Engineering a nanobody against a DUF2175 protein

The starting design was a nanobody (VHH) of 119 residues, modelled against the DUF2175 domain-containing protein from Acidiplasma. All structures and outcomes described here were computed predictions of the interface, with no experiment behind them.

Target sequence: MEYNCYLCNKTIKTGEKFTFTKEGSVHLDCFISNKRKSLDEGRLEYLRTLSLILDYELTYLIQLLSLRTDDKESQELVRKRITAIEKESGETTNLIYNL

Starting nanobody: QVQLVESGGGVVQPGRSLRLSCAASGFTIGDFVTGWYRQAPGKQRELVAYIVAFSSSTRYADSVKGRFTISRDNSKNTMYLQMNSLKPEDTAVYYCARPRDGYPDGNYWGQGTQVTVSS

Here is the predicted structure of the unmutated complex.
């Protein structure tokens, strides 16, 4: 399944940090750079903080998605952690989008 | 744990409508991007539509824009696909999904519901 970044119009490749907004799928760096252009200087520190949090969350998500194990208990733990971090990254995305 | 169950498929004539439902369990449907995918015989599975986490915003494949509408009812933890003006090329197994960031094995899929558009 293939996603394209709605800001740079390039295909999002496996392992790249990206998220979903109402505009479509978007690279992390494209999303943050675009938001920075329209934001009041007084809110730039908040954007910086949210962007770092999202970067960490997506990095962790990518690592979890690449983790391989044959152990069923470990598989279930990994699945639960993926669900939790995907929710957190979705919340962070929404906060950034609505700035 | 995470489950997605589709319903509402069937056989209909061209030009008619169907509404598909996707009941989610094991997660809150509004907290995640969720969507509909379809697979016609001999073809790869393709995106139909998705709805964004924490929002009512939606995105559609070009082939269904203006005819299909995705929606979500958070109180029922259920996602819907309203399919209007159905065409024979819409014939496929329709899957609801919670997609993941580019990993093919990371998606949670329903079992699928058959939609057949024929005279």

Residues are numbered sequentially along each chain, not by an antibody scheme. In CDR1, Asp31 formed a salt bridge with target Lys87, Phe32 lay against the target helix bearing Thr83, Glu86 and Lys87, and Val33 met Phe20 on a target strand. CDR2 placed Phe54 on the same helix and also covered target Thr21, Lys22 and Gly24. In CDR3, Arg98 and Arg100 both paired with target Glu86. Each candidate carried a substitution in the nanobody and was compared with the working design, the best one found up to that point.

The first candidate, p.Pro99Leu, replaced a CDR3 proline that only grazed target Tyr3. The modelled interaction was essentially unchanged, and proline was retained. Leucine reached target Phe20, but this added hydrophobic contact apparently offered little on its own.

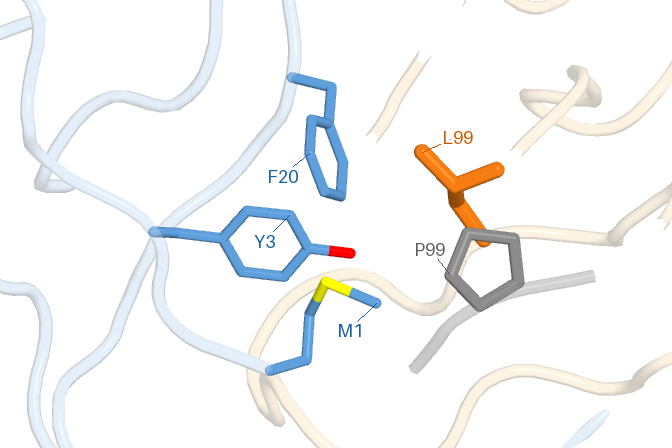
The p.Pro99Leu site, with the old side chain in gray, the new one in orange, and target Met1, Tyr3 and Phe20 in blue. Here and below, any dashes link polar atoms that lie close in one sampled model; the description keeps to bonds found in a majority of the models.

Further along CDR3, p.Asp101Leu replaced an aspartate in marginal contact with target Phe18, Leu61 and Leu65. The calculation strongly favored this candidate, which became the working design. Leu101 settled among target Phe18, Thr19, Phe20, Leu58, Glu86 and Ser89, and its backbone hydrogen-bonded to Glu86. Nanobody Phe54 and Arg59 also gained hydrogen bonds, although Arg100 lost its salt bridge. A carboxylate is costly to strip of water among nonpolar groups, so leucine probably suited this largely hydrophobic pocket between strand and helices much better.

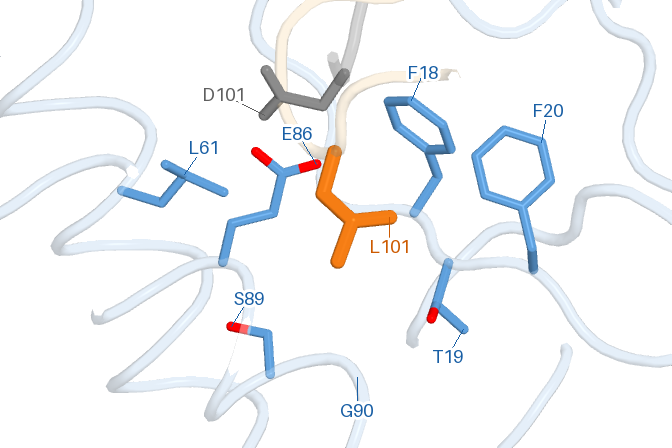
The p.Asp101Leu site with target Phe18, Phe20, Leu61, Glu86 and Ser89.

In CDR2, p.Ser55Tyr enlarged a residue that brushed target Asn94. It was predicted to impair binding severely. Tyrosine rested against Asn94, but the backbone of nanobody Phe54 lost its hydrogen bond to that residue, and nanobody Arg59 lost its bond to target Lys22. The bulky ring may have displaced CDR2, at a cost that new CDR3 contacts did not repay.

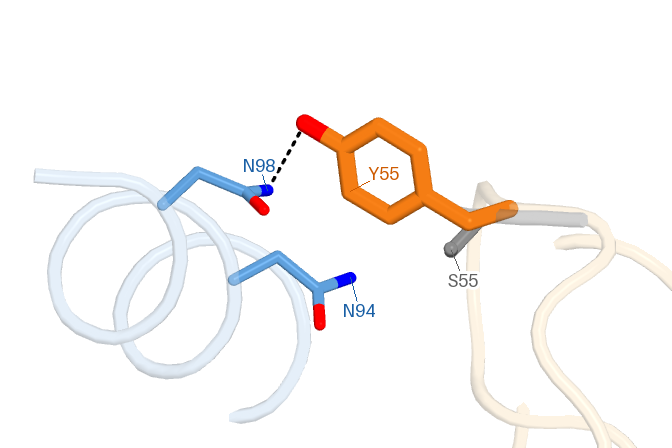
The p.Ser55Tyr site with target Asn94 and Asn98.

The substitution p.Leu101Tyr put an aromatic ring where leucine lay among target Phe18, Phe20 and Leu58. This candidate underperformed in silico, so leucine stayed. Tyrosine kept most of the pocket contacts and reached target Gly90, but lost Phe18 and the backbone hydrogen bond to Glu86. A long, flat side chain seemed to fit less well than a compact, branched one.

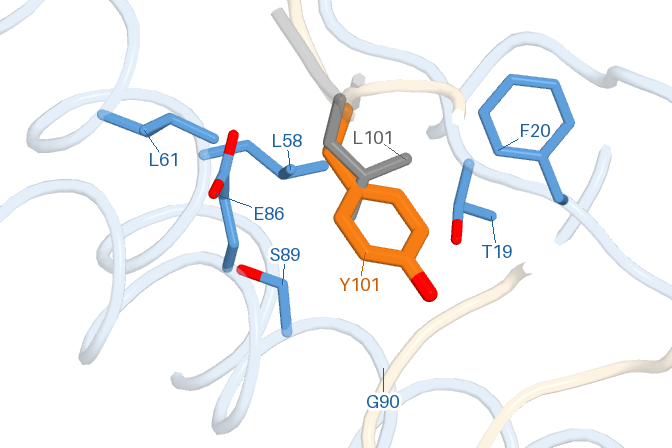
The p.Leu101Tyr site with target Thr19, Phe20, Leu58, Glu86 and Gly90.

Next, p.Arg59Tyr replaced a CDR2 arginine that lay along target Lys22, Glu23 and Gly24 and hydrogen-bonded to the backbone of the first two. The calculation showed no real preference, and arginine was kept. Tyrosine covered the same loop without those hydrogen bonds, suggesting that they were dispensable as long as a large side chain occupied this surface.

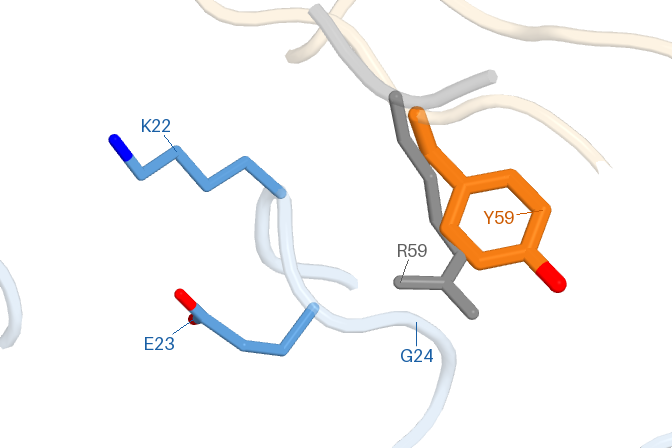
The p.Arg59Tyr site with target Lys22, Glu23 and Gly24.

With p.Tyr103Glu, a negative charge replaced a CDR3 ring that lightly touched target Phe18 and Leu65. Predicted binding stayed about level, and the substitution was not adopted. Glutamate leaned on Leu65, while nanobody Pro104 lost contact with target Tyr3. Tolerance of such different chemistry suggested that position 103 contributed little.

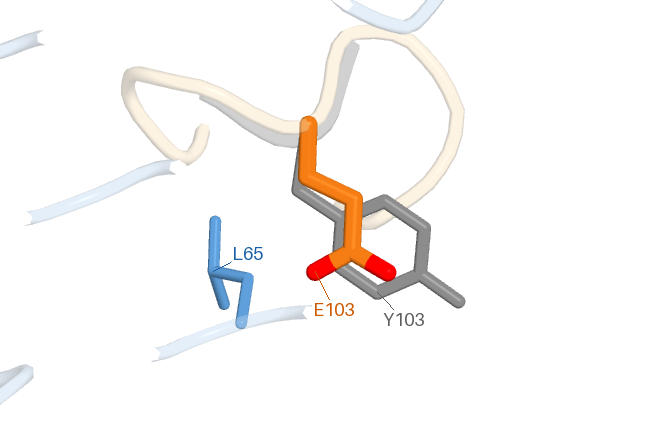
The p.Tyr103Glu site with target Leu65.

In CDR1, p.Phe32Asn exchanged the ring lying on target Glu86 and Lys87 for a small amide. The modelled interaction became much weaker. Asparagine scarcely reached Glu86, and nanobody Leu101 lost both its packing and its backbone hydrogen bond with that residue. Glutamate and lysine have nonpolar stems beneath their charged tips, and phenylalanine probably covered these while helping to seat CDR3.

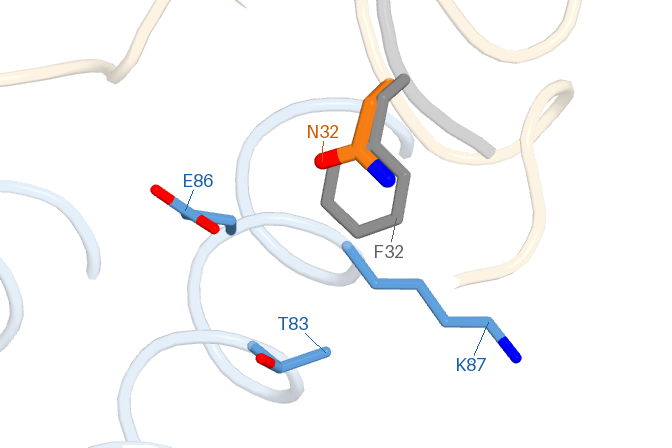
The p.Phe32Asn site with target Thr83, Glu86 and Lys87.

The substitution p.Arg100Ser shortened a CDR3 residue that by then only skimmed target Phe18, Leu65, Ile82 and Glu86. It was strongly disfavored by the calculation. Serine formed a hydrogen bond to Glu86, but its neighbor Leu101 no longer packed against target Phe18 or Glu86. Arginine may have supported the loop conformation in a way that its sparse direct contacts did not reveal.

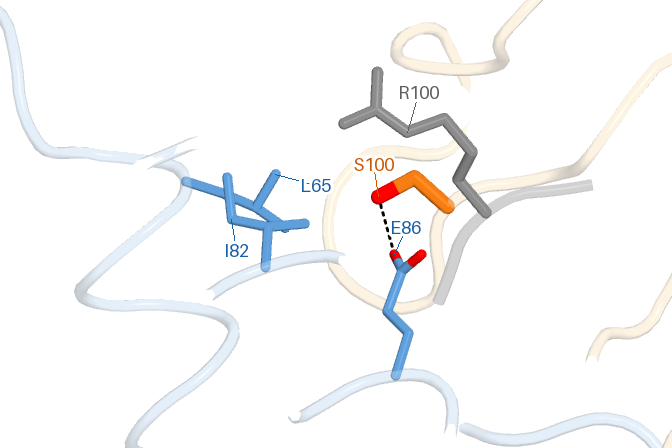
The p.Arg100Ser site with target Leu65, Ile82 and Glu86.

Another candidate, p.Pro99Lys, changed the CDR3 proline that rested on target Phe20 in the working design. It was predicted to improve binding and was carried forward alongside Leu101. Lysine kept the Phe20 contact while adding a salt bridge to target Glu2 and a hydrogen bond to target Tyr3. Nanobody framework Tyr37 also shifted from target Met1 to hydrogen-bond with Glu2. Since leucine here had made no difference, albeit in the starting design, the benefit likely came from the charged amino group.

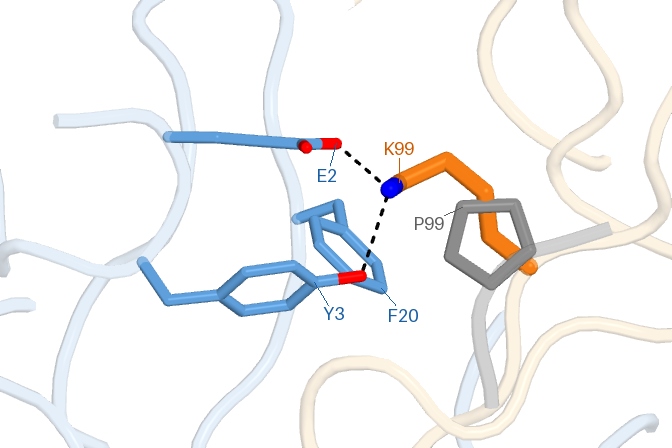
The p.Pro99Lys site with target Glu2, Tyr3 and Phe20.

At the same position, p.Lys99Phe replaced the lysine that engaged target Glu2, Tyr3 and Phe20. The modelled interaction weakened, and lysine remained. Phenylalanine held only Phe20, and nanobody Tyr37 returned from target Glu2 to Met1. This supported the inference that hydrophobic contact alone could not match the polar links to the target's amino terminus.

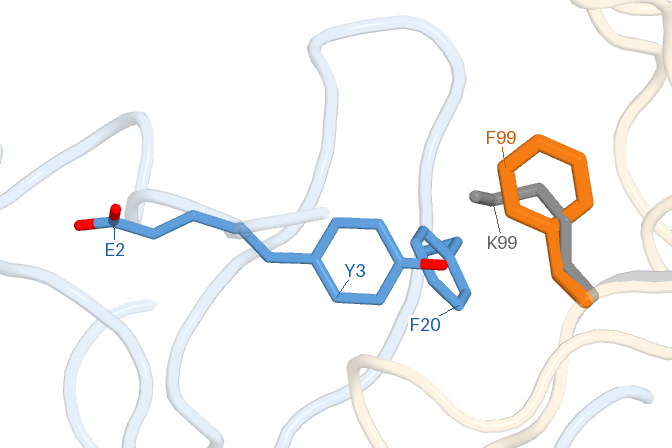
The p.Lys99Phe site with target Glu2, Tyr3 and Phe20.

The substitution p.Asp105Met altered a CDR3 residue that lay against target Tyr3 and hydrogen-bonded to it through its own backbone. The two designs performed alike in silico, so aspartate stayed. Methionine preserved the packing without the hydrogen bond, which suggested that neither that bond nor the negative charge was essential.

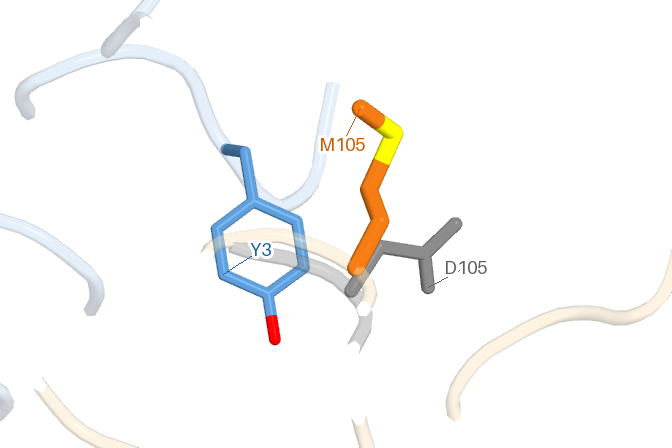
The p.Asp105Met site with target Tyr3.

In CDR2, p.Ala53Glu lengthened a residue in faint contact with target Asn94. It was predicted to destabilize the complex markedly. Glutamate reached target Gly90, while nanobody Phe54 lost its packing and backbone hydrogen bond with target Asn94. There was probably too little room beside the helix for a larger, charged group. As at position 55, added bulk next to Phe54 came with a loosened hold on Asn94.

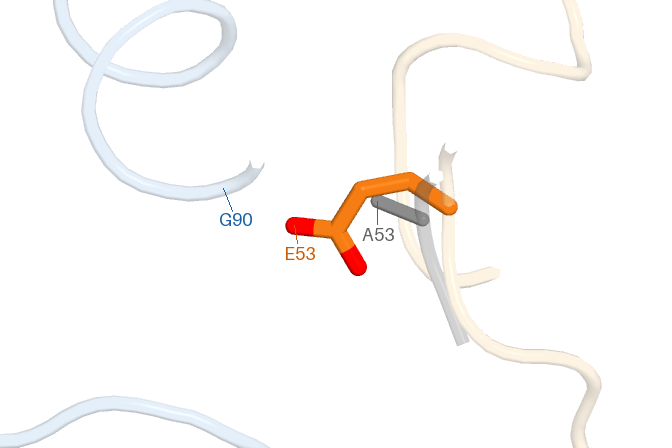
The p.Ala53Glu site with target Gly90.

The candidate p.Pro104Phe replaced a CDR3 proline nestled against target Tyr3, Ile12 and Phe18. It underperformed in silico by a wide margin. Phenylalanine traded Ile12 for target Lys13 and Thr14 and gained a backbone hydrogen bond to Tyr3, but nanobody Tyr37 and Lys99 both let go of target Glu2. Proline restricts the backbone, and its replacement may have reshaped the loop at a cost greater than the local gains.

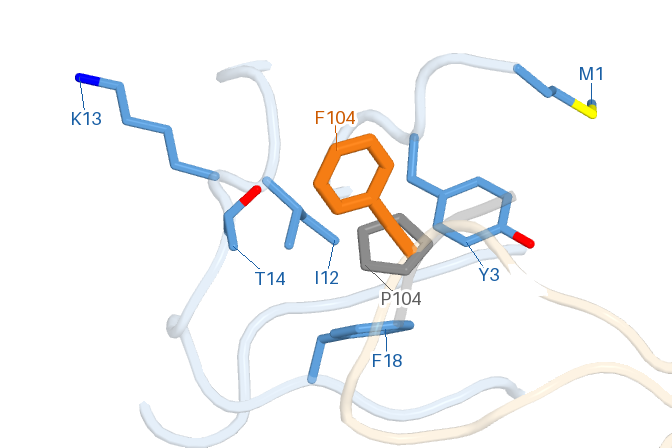
The p.Pro104Phe site with target Tyr3, Ile12, Lys13, Thr14 and Phe18.

With p.Arg100Ile, a branched hydrophobic residue replaced the arginine loosely bordering target Phe18, Phe20, Leu65, Ile82 and Glu86. The calculation heavily disfavored it. Isoleucine packed against Leu65, but nanobody Tyr37 lost target Glu2, and nanobody Tyr50 lost its hydrogen bond to the backbone of target Thr21. With serine and isoleucine both faring poorly, an indirect structural or electrostatic role for arginine seemed likely, though its contacts did not explain the size of the effect.

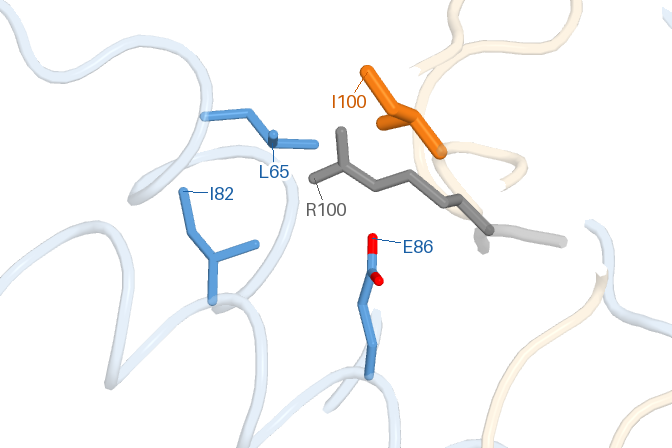
The p.Arg100Ile site with target Leu65, Ile82 and Glu86.

The substitution p.Leu101Phe changed the leucine surrounded by target Phe18, Thr19, Phe20, Leu58, Glu86 and Ser89. It was predicted to impair binding. Phenylalanine reached target Leu61 and Gly90 but gave up Phe18, Thr19 and Glu86, including the backbone hydrogen bond. Both aromatic residues had now fallen short of leucine, pointing to ring size and shape, more than the tyrosine hydroxyl, as the difficulty.

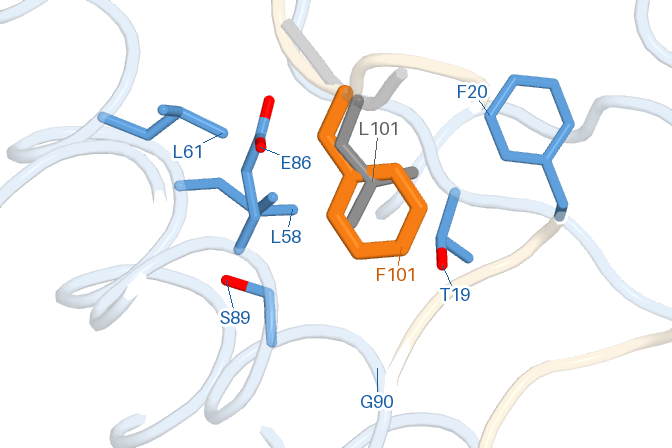
The p.Leu101Phe site with target Phe20, Leu58, Leu61, Glu86 and Gly90.

In CDR2, p.Phe54Val shrank the residue spanning target Lys87, Gly90, Glu91 and Asn94. The modelled interaction grew far weaker. Valine touched only Glu91, the backbone hydrogen bond to Asn94 disappeared, and nanobody Lys99 lost its salt bridge to target Glu2. Glycine leaves a flat patch on a helix, and the ring probably covered target Gly90 in a way that valine could not.

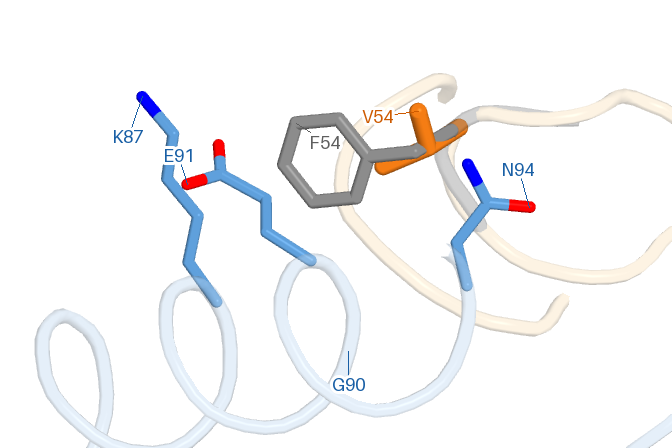
The p.Phe54Val site with target Lys87, Gly90, Glu91 and Asn94.

The candidate p.Tyr103Trp enlarged the CDR3 ring that then rested on target Thr14. Predicted binding hardly changed, and tyrosine was retained. Tryptophan lay against target Leu65 instead, as glutamate had, reinforcing the view that this position was permissive.

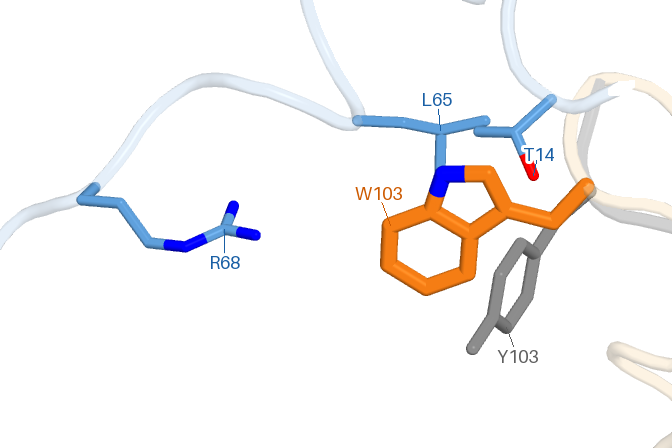
The p.Tyr103Trp site with target Thr14, Leu65 and Arg68.

The best design overall combined p.Asp101Leu and p.Pro99Lys. It far outperformed the starting nanobody in silico, and its interface was predicted with confidence.

Final nanobody: QVQLVESGGGVVQPGRSLRLSCAASGFTIGDFVTGWYRQAPGKQRELVAYIVAFSSSTRYADSVKGRFTISRDNSKNTMYLQMNSLKPEDTAVYYCARKRLGYPDGNYWGQGTQVTVSS

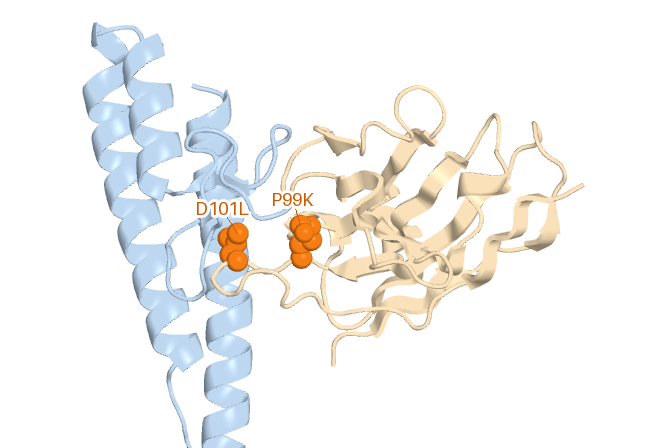
The whole final complex, with the target in pale blue, the nanobody in pale orange, and its Lys99 and Leu101 side chains as orange spheres.

Against this target, the predictions favored above all a compact aliphatic side chain at nanobody position 101, with leucine filling the pocket lined by target Phe18, Phe20 and Leu58. They also favored lysine at position 99, long enough to lie on target Phe20 and charged to pair with Glu2, and the rings of nanobody Phe32 and Phe54 along the target helix from Thr83 to Asn94. Nanobody Arg100 and Pro104 were best preserved, perhaps to maintain the shape of CDR3, whereas positions 59, 103 and 105 accepted the replacements tried without gain. The features to avoid in the nanobody, according to the calculation, were aspartate or an aromatic ring at 101, small residues at 32 and 54, and larger side chains at 53 and 55.